Sequence changes in a minibinder against a Staphylococcus MPN domain-containing protein

The target was an MPN domain-containing protein from Staphylococcus.

Target sequence: MKKIKIVDVVLKYIKTIIFEKNAVLNTKDAVDIVQNYLGERDREHLSIICLNARCEPTHLQIVAIGDLCHSTVHPRELMKVAILSNAASIIITHNHPSGYVIPSVEDIEMTHLMKQVCHIMQINLWDHIIYSGENYYSILQESPIFNHDLLPTDEDE

Starting binder sequence: RERRRERPYAILLREAARLFGKTNPEIVRAIEAGLASGKLSNKEIFRAFVRAHPDAWRELKAYVRSQ

All structures and effects were computed by a prediction model, and none was measured in the laboratory.

The first variant, p.Pro8Asn in binder helix 1, was predicted to bind more weakly than the starting design, which remained the current lead. Pro8 had rested against target Pro144 and Leu150, whereas the variant could not be placed reliably. A polar amide may have suited this nonpolar patch less well in the starting sequence.

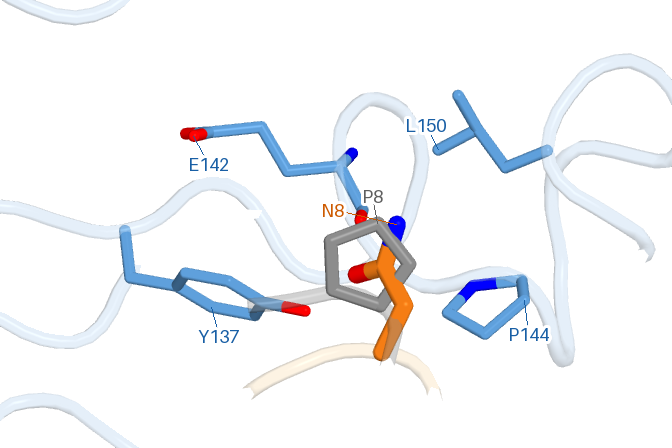
The p.Pro8Asn change, with the old side chain in gray, the new one in orange and target Tyr137, Glu142, Pro144 and Leu150 in blue. Here and below, any dashes link polar atoms that lie close in one sampled model; some don't hold up in repeat predictions, and the text doesn't count them.

With p.Tyr9Asp, p.Leu12Phe, p.Arg14Lys and p.Gln67His, predicted affinity fell sharply. Binder Tyr9 and Leu12 had covered target Pro152, Arg14 had hydrogen-bonded to the backbone of target Pro103, and Gln67 had touched target Ile145. No dependable complex emerged. Placing a charge beside a nonpolar proline ring was one possible cause.

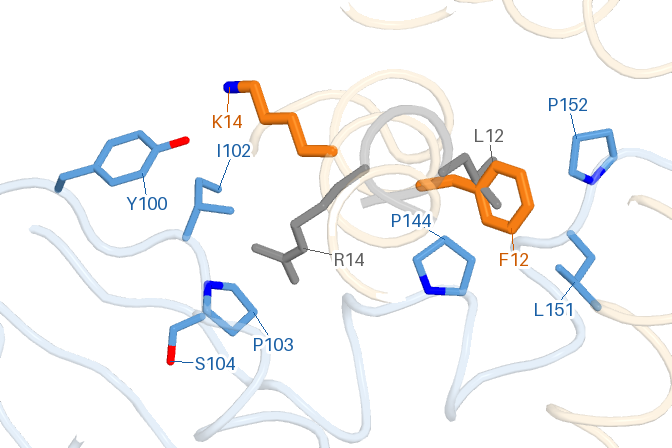
The p.Leu12Phe and p.Arg14Lys changes with target Pro103, Ser104, Pro144 and Pro152.

The combination of p.Ile11Phe, p.Arg18Leu, p.Phe46Leu and p.Gln67Met was expected to reduce affinity greatly. Binder Ile11 had sat among target Pro103, Pro144 and Ile145, while Arg18 and Phe46 had met target Val105 and Pro152, respectively. A phenyl ring may have been too bulky at position 11, but the binding mode was uncertain and the changes could not be separated.

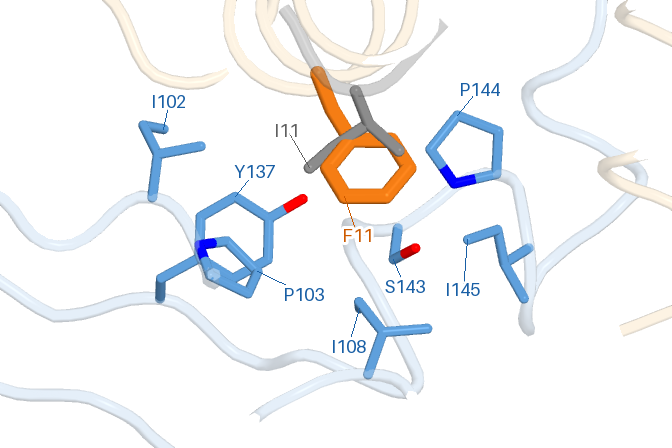
The p.Ile11Phe change among target Ile102, Pro103, Pro144 and Ile145.

A variant carrying p.Tyr9Leu, p.Leu12Phe, p.Arg65Phe and p.Gln67Trp was predicted to bind much more weakly. The replaced residues had lain along target Pro144, Ile145, Leu151 and Pro152, and their successors had no well-defined position on the target. Every new side chain was hydrophobic, suggesting that nonpolar character alone was not enough on this surface.

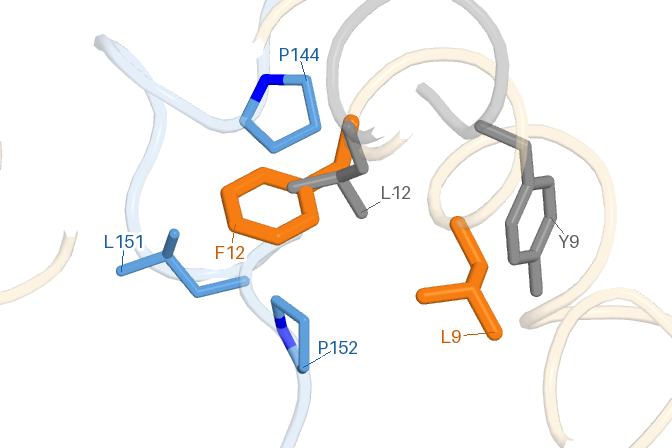
The p.Leu12Phe and p.Tyr9Leu changes beside target Pro144, Leu151 and Pro152.

After p.Ile11Val, p.Val64His, p.Arg65Ser and p.Gln67Val, predicted affinity dropped steeply. In binder helix 4, Val64 and Arg65 had leaned on target Leu151, and Val64 had made a backbone hydrogen bond to target His148. The new contacts could not be established. Shorter side chains at positions 11 and 65 may have left nonpolar target surface uncovered.

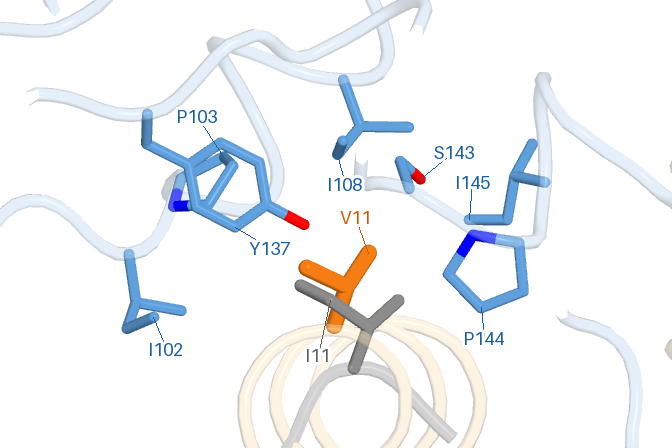
The p.Ile11Val change with target Pro103, Ile108, Pro144 and Ile145.

Together, p.Arg4Glu, p.Pro8Asn, p.Arg14Glu and p.Arg65Leu were expected to reduce affinity. Binder Arg4 had formed a salt bridge with target Glu142. A glutamate side chain could replace neither that pairing nor the hydrogen bond from Arg14 to the target backbone, which may have contributed, although the modelled complex was too uncertain to show it.

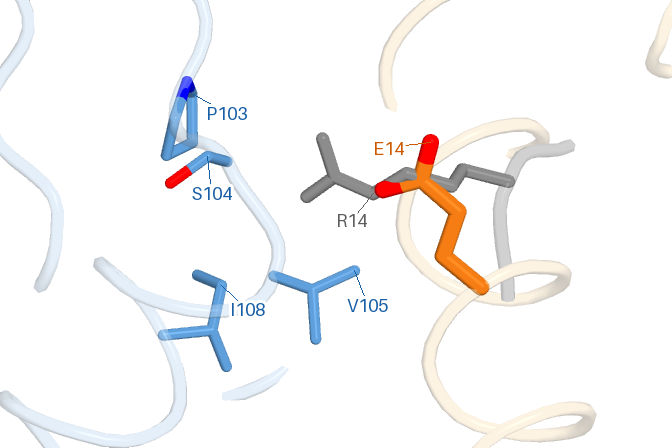
The p.Arg14Glu change near target Pro103, Ser104, Val105 and Ile108.

The set p.Ala10Ser, p.Leu12Ala, p.Arg18Leu and p.Gln67Asn produced a large fall in predicted affinity. Binder Ala10 had only grazed target Ile102, whereas Leu12 had spanned target Pro144 and Pro152. Trimming that leucine to a methyl group plausibly left a gap, but no trustworthy arrangement was available to check this.

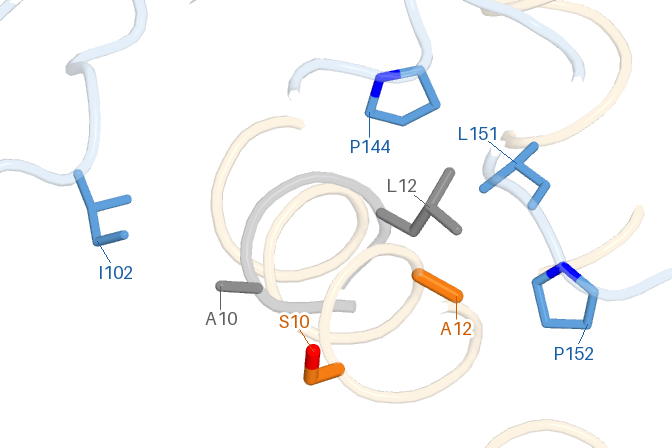
The p.Leu12Ala and p.Ala10Ser changes with target Ile102, Pro144, Leu151 and Pro152.

With p.Glu15Trp, p.Phe46Gln, p.Arg47Glu and p.Arg65Ala, the binder was predicted to bind far more weakly. Its Glu15 had contacted target Ile145, and in helix 3, Phe46 had covered target Pro152 while Arg47 brushed target Asp156. The variant found no clear placement. Possible causes included crowding by tryptophan, loss of the phenyl ring and repulsion between Glu47 and the target aspartate.

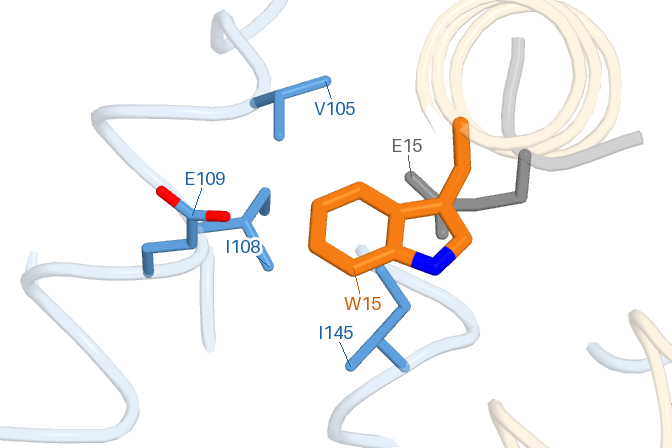
The p.Glu15Trp change beside target Val105, Ile108, Glu109 and Ile145.

On its own, p.Val28Ala in binder helix 2 was expected to reduce affinity, so the starting design was still the current lead. Val28 had made no consistent contact with the target, and the variant's interface could not be modelled with confidence. Contacts did not explain the result, though an effect on the binder's own fold was conceivable.

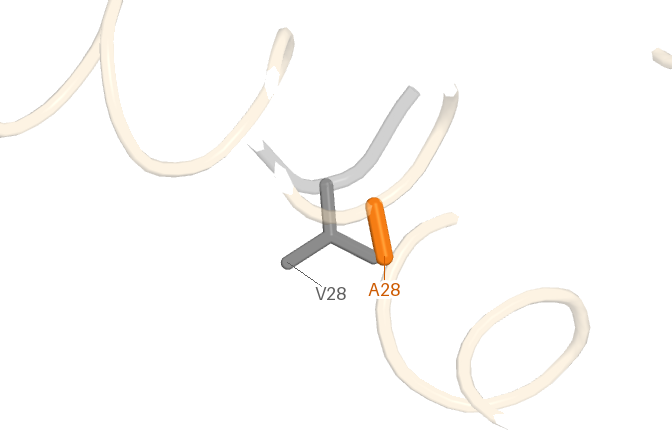
The p.Val28Ala change, with no target residue near enough to be drawn.

With p.Pro8Asn, p.Glu15Asn, p.Lys39Arg and p.Gln67Met, predicted affinity rose sharply, and all four changes were carried forward in the current lead. At the binder's C-terminus, Gln67 had touched only target Ile145. Met67 lay against target His112, Ile145 and Phe146 and made a backbone hydrogen bond to target Lys115, its flexible, nonpolar side chain apparently suiting this aromatic and aliphatic patch. Binder Asn8 kept target Pro144 but lost Leu150, Asn15 stayed on target Ile145, and loop residue 39 still had no lasting contact.

Elsewhere, binder Arg18 gained salt bridges with target Glu106 and Glu109, while the Arg4 salt bridge and the hydrogen bonds from Arg7 and Arg14 to the target backbone disappeared. This variant alone could not assign credit to any one change, and both Asn8 and Met67 had already appeared in variants predicted to bind more weakly.

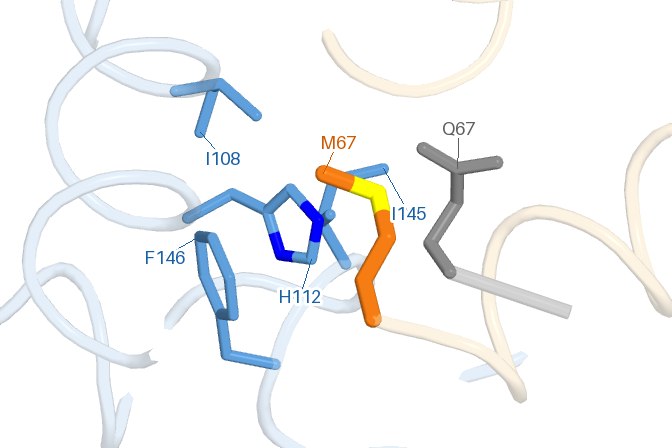
The p.Gln67Met change with target Ile108, His112, Ile145 and Phe146.

The single change p.Leu60Phe in binder helix 4 was expected to enhance affinity and was adopted into the current lead. Leu60 had no persistent target contact, and Phe60 only just reached target Ile145. Binder Asn15 and Val50 gained contacts with target Ile108 and Glu157, respectively, while Leu12 lost its contact with target Leu151. The benefit may therefore have been indirect, arising from how the binder's helices settled together.

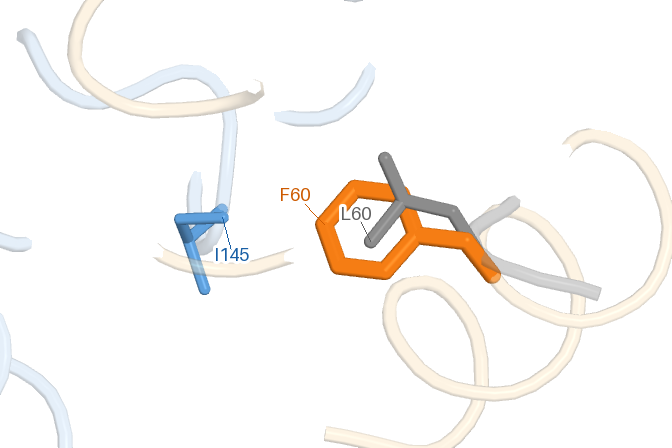
The p.Leu60Phe change near target Ile145.

Adding p.Tyr9Phe, p.Arg18Leu, p.Lys61Leu and p.Arg65Leu lowered predicted affinity greatly. Binder Leu18 still touched target Val105 and Glu109 but could not form the arginine's salt bridges with target Glu106 and Glu109. Likewise, Leu61 gave up a salt bridge with target Glu157 and merely skimmed Leu151. Binder Phe9 kept target Pro152 and added Asp156, and residue 65 shifted from target Leu151 to His148. Removing positive charges from an acidic surface was a likely cause, despite a new salt bridge between binder Arg5 and target Asp156.

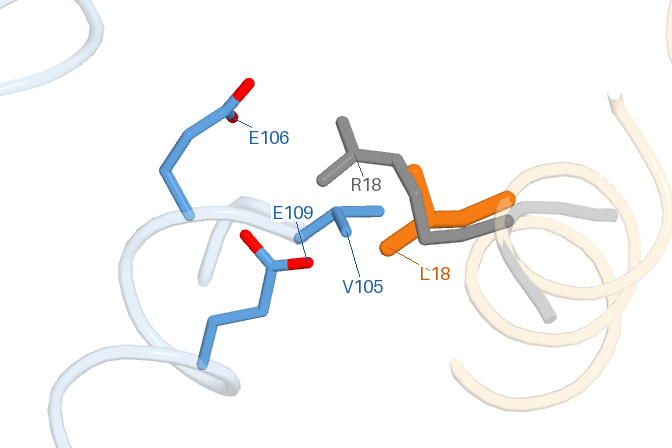
The p.Arg18Leu change with target Val105, Glu106 and Glu109.

The variant with p.Arg7Glu, p.Ile11Gln, p.Phe46Leu and p.Phe60Trp was predicted to bind much more weakly than the current lead. Binder Gln11 hydrogen-bonded to target Tyr137 and Ser143 but lost the isoleucine's contacts with target Ile102 and Pro144. Binder Glu7 and Leu46 kept their predecessors' partners, Trp60 reached target Leu151, and Trp57 and Lys61 lost interactions with target Glu157. The new polar bonds may not have repaid the cost of burying an amide in a largely nonpolar site, though no change was isolated.

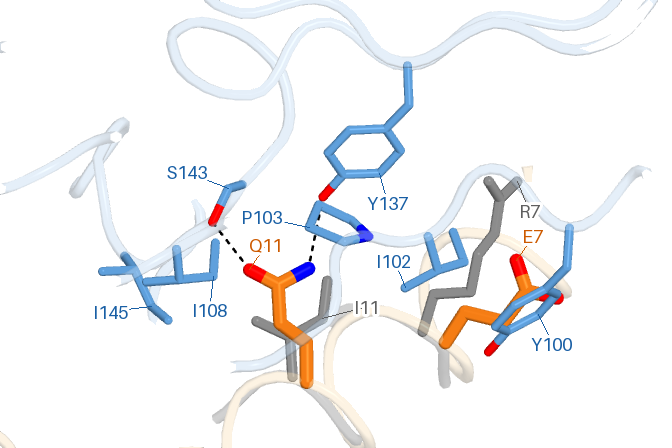
The p.Ile11Gln and p.Arg7Glu changes with target Ile102, Pro103, Tyr137, Ser143 and Ile145.

Combining p.Tyr9Lys, p.Asn15Val, p.Val64Ile and p.Arg65Leu was expected to reduce affinity severely. In the current lead, Tyr9 lay on target Pro152, Asn15 on target Ile108 and Ile145, and Val64 and Arg65 on target Leu151. The variant had no reliable binding mode, so loss of the aromatic ring and a poorer fit of helix 4 remained conjectures.

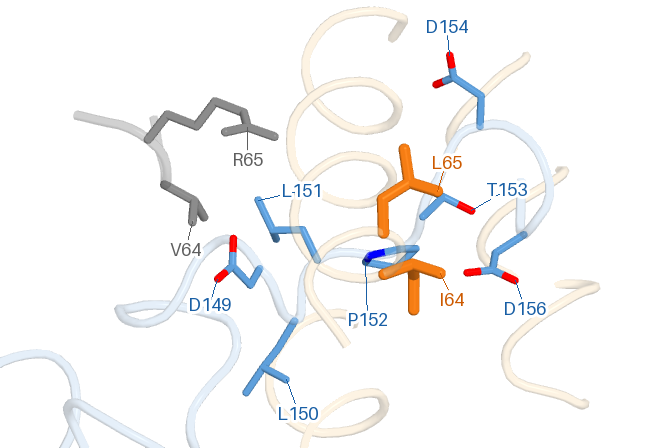
The p.Val64Ile and p.Arg65Leu changes, laid onto the earlier design's pose, near target Asp149, Leu150, Leu151 and Pro152.

Reverting the terminal residue with p.Met67Gln made predicted affinity fall steeply. Binder Gln67 hydrogen-bonded to target His112 and kept the backbone bond to target Lys115, but lost the methionine's contacts with target Ile145 and Phe146. This isolated Met67 as important in the current lead, probably because nonpolar contact was worth more here than an added hydrogen bond.

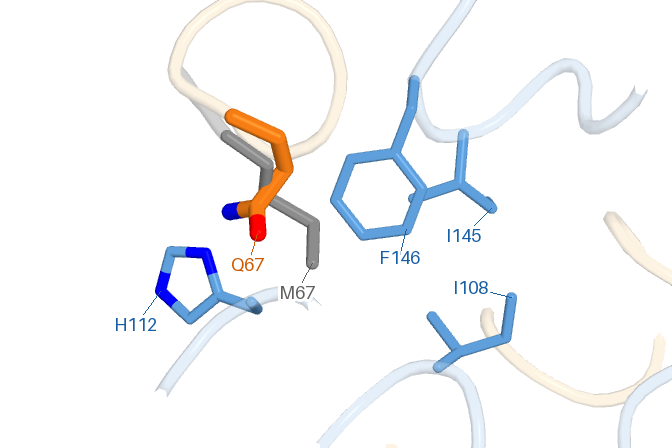
The p.Met67Gln change with target Ile108, His112, Ile145 and Phe146.

In binder helix 3, p.Phe46Trp left predicted affinity essentially unchanged and was not retained. The larger ring kept the contact with target Pro152 and extended to Asp156 and Glu157. Those acidic residues probably offered little nonpolar surface to bury.

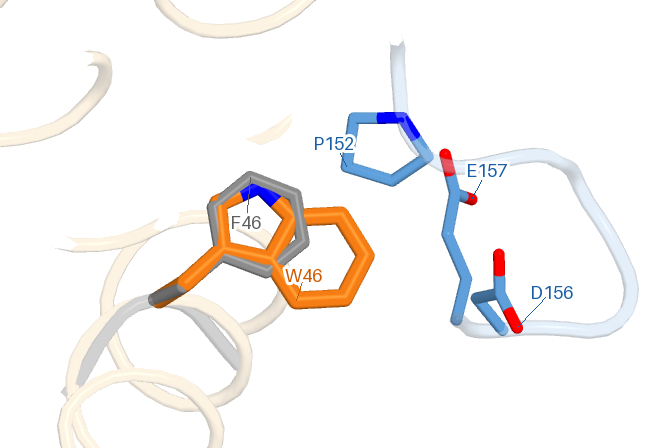
The p.Phe46Trp change beside target Pro152, Asp156 and Glu157.

The best design overall carried p.Pro8Asn, p.Glu15Asn, p.Lys39Arg, p.Leu60Phe and p.Gln67Met. It was predicted to bind far more tightly than the starting design, and its interface was modelled with confidence.

Final binder sequence: RERRRERNYAILLRNAARLFGKTNPEIVRAIEAGLASGRLSNKEIFRAFVRAHPDAWREFKAYVRSM

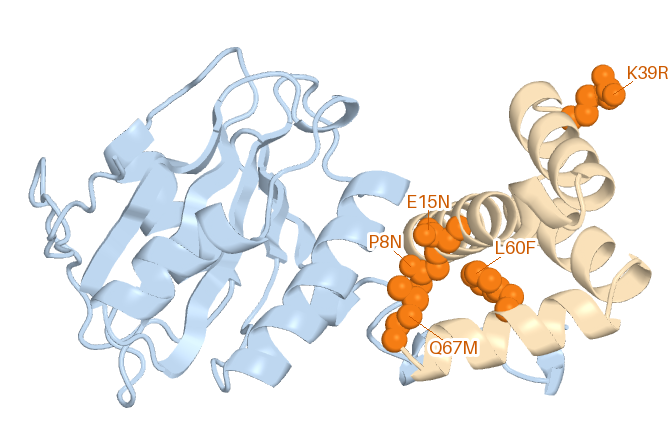
The whole final complex, with the target in pale blue, the binder in pale orange and the side chains that differ from the start as orange spheres.

Overall, the predictions favored a binder that covered the target's nonpolar patches with well-fitted side chains and met its acidic residues with positive charge. Single changes supported methionine at binder position 67, against target His112, Ile145 and Phe146, along with phenylalanine at 60 and valine at 28, both probably acting indirectly. Combined changes, which were weaker evidence, favored keeping binder Ile11 among target Ile102, Pro103, Pro144 and Ile145, and Tyr9, Leu12 and an aromatic residue 46 around target Pro152. They also favored binder Asn15 beside target Ile108, Val64 and Arg65 on target Leu151, Arg18 facing target Glu106 and Glu109, and Lys61 facing target Glu157. The predictions argued against variants that resized residues 11 or 12, put glutamine at 11 or 67, or traded salt-bridging basic residues for leucine.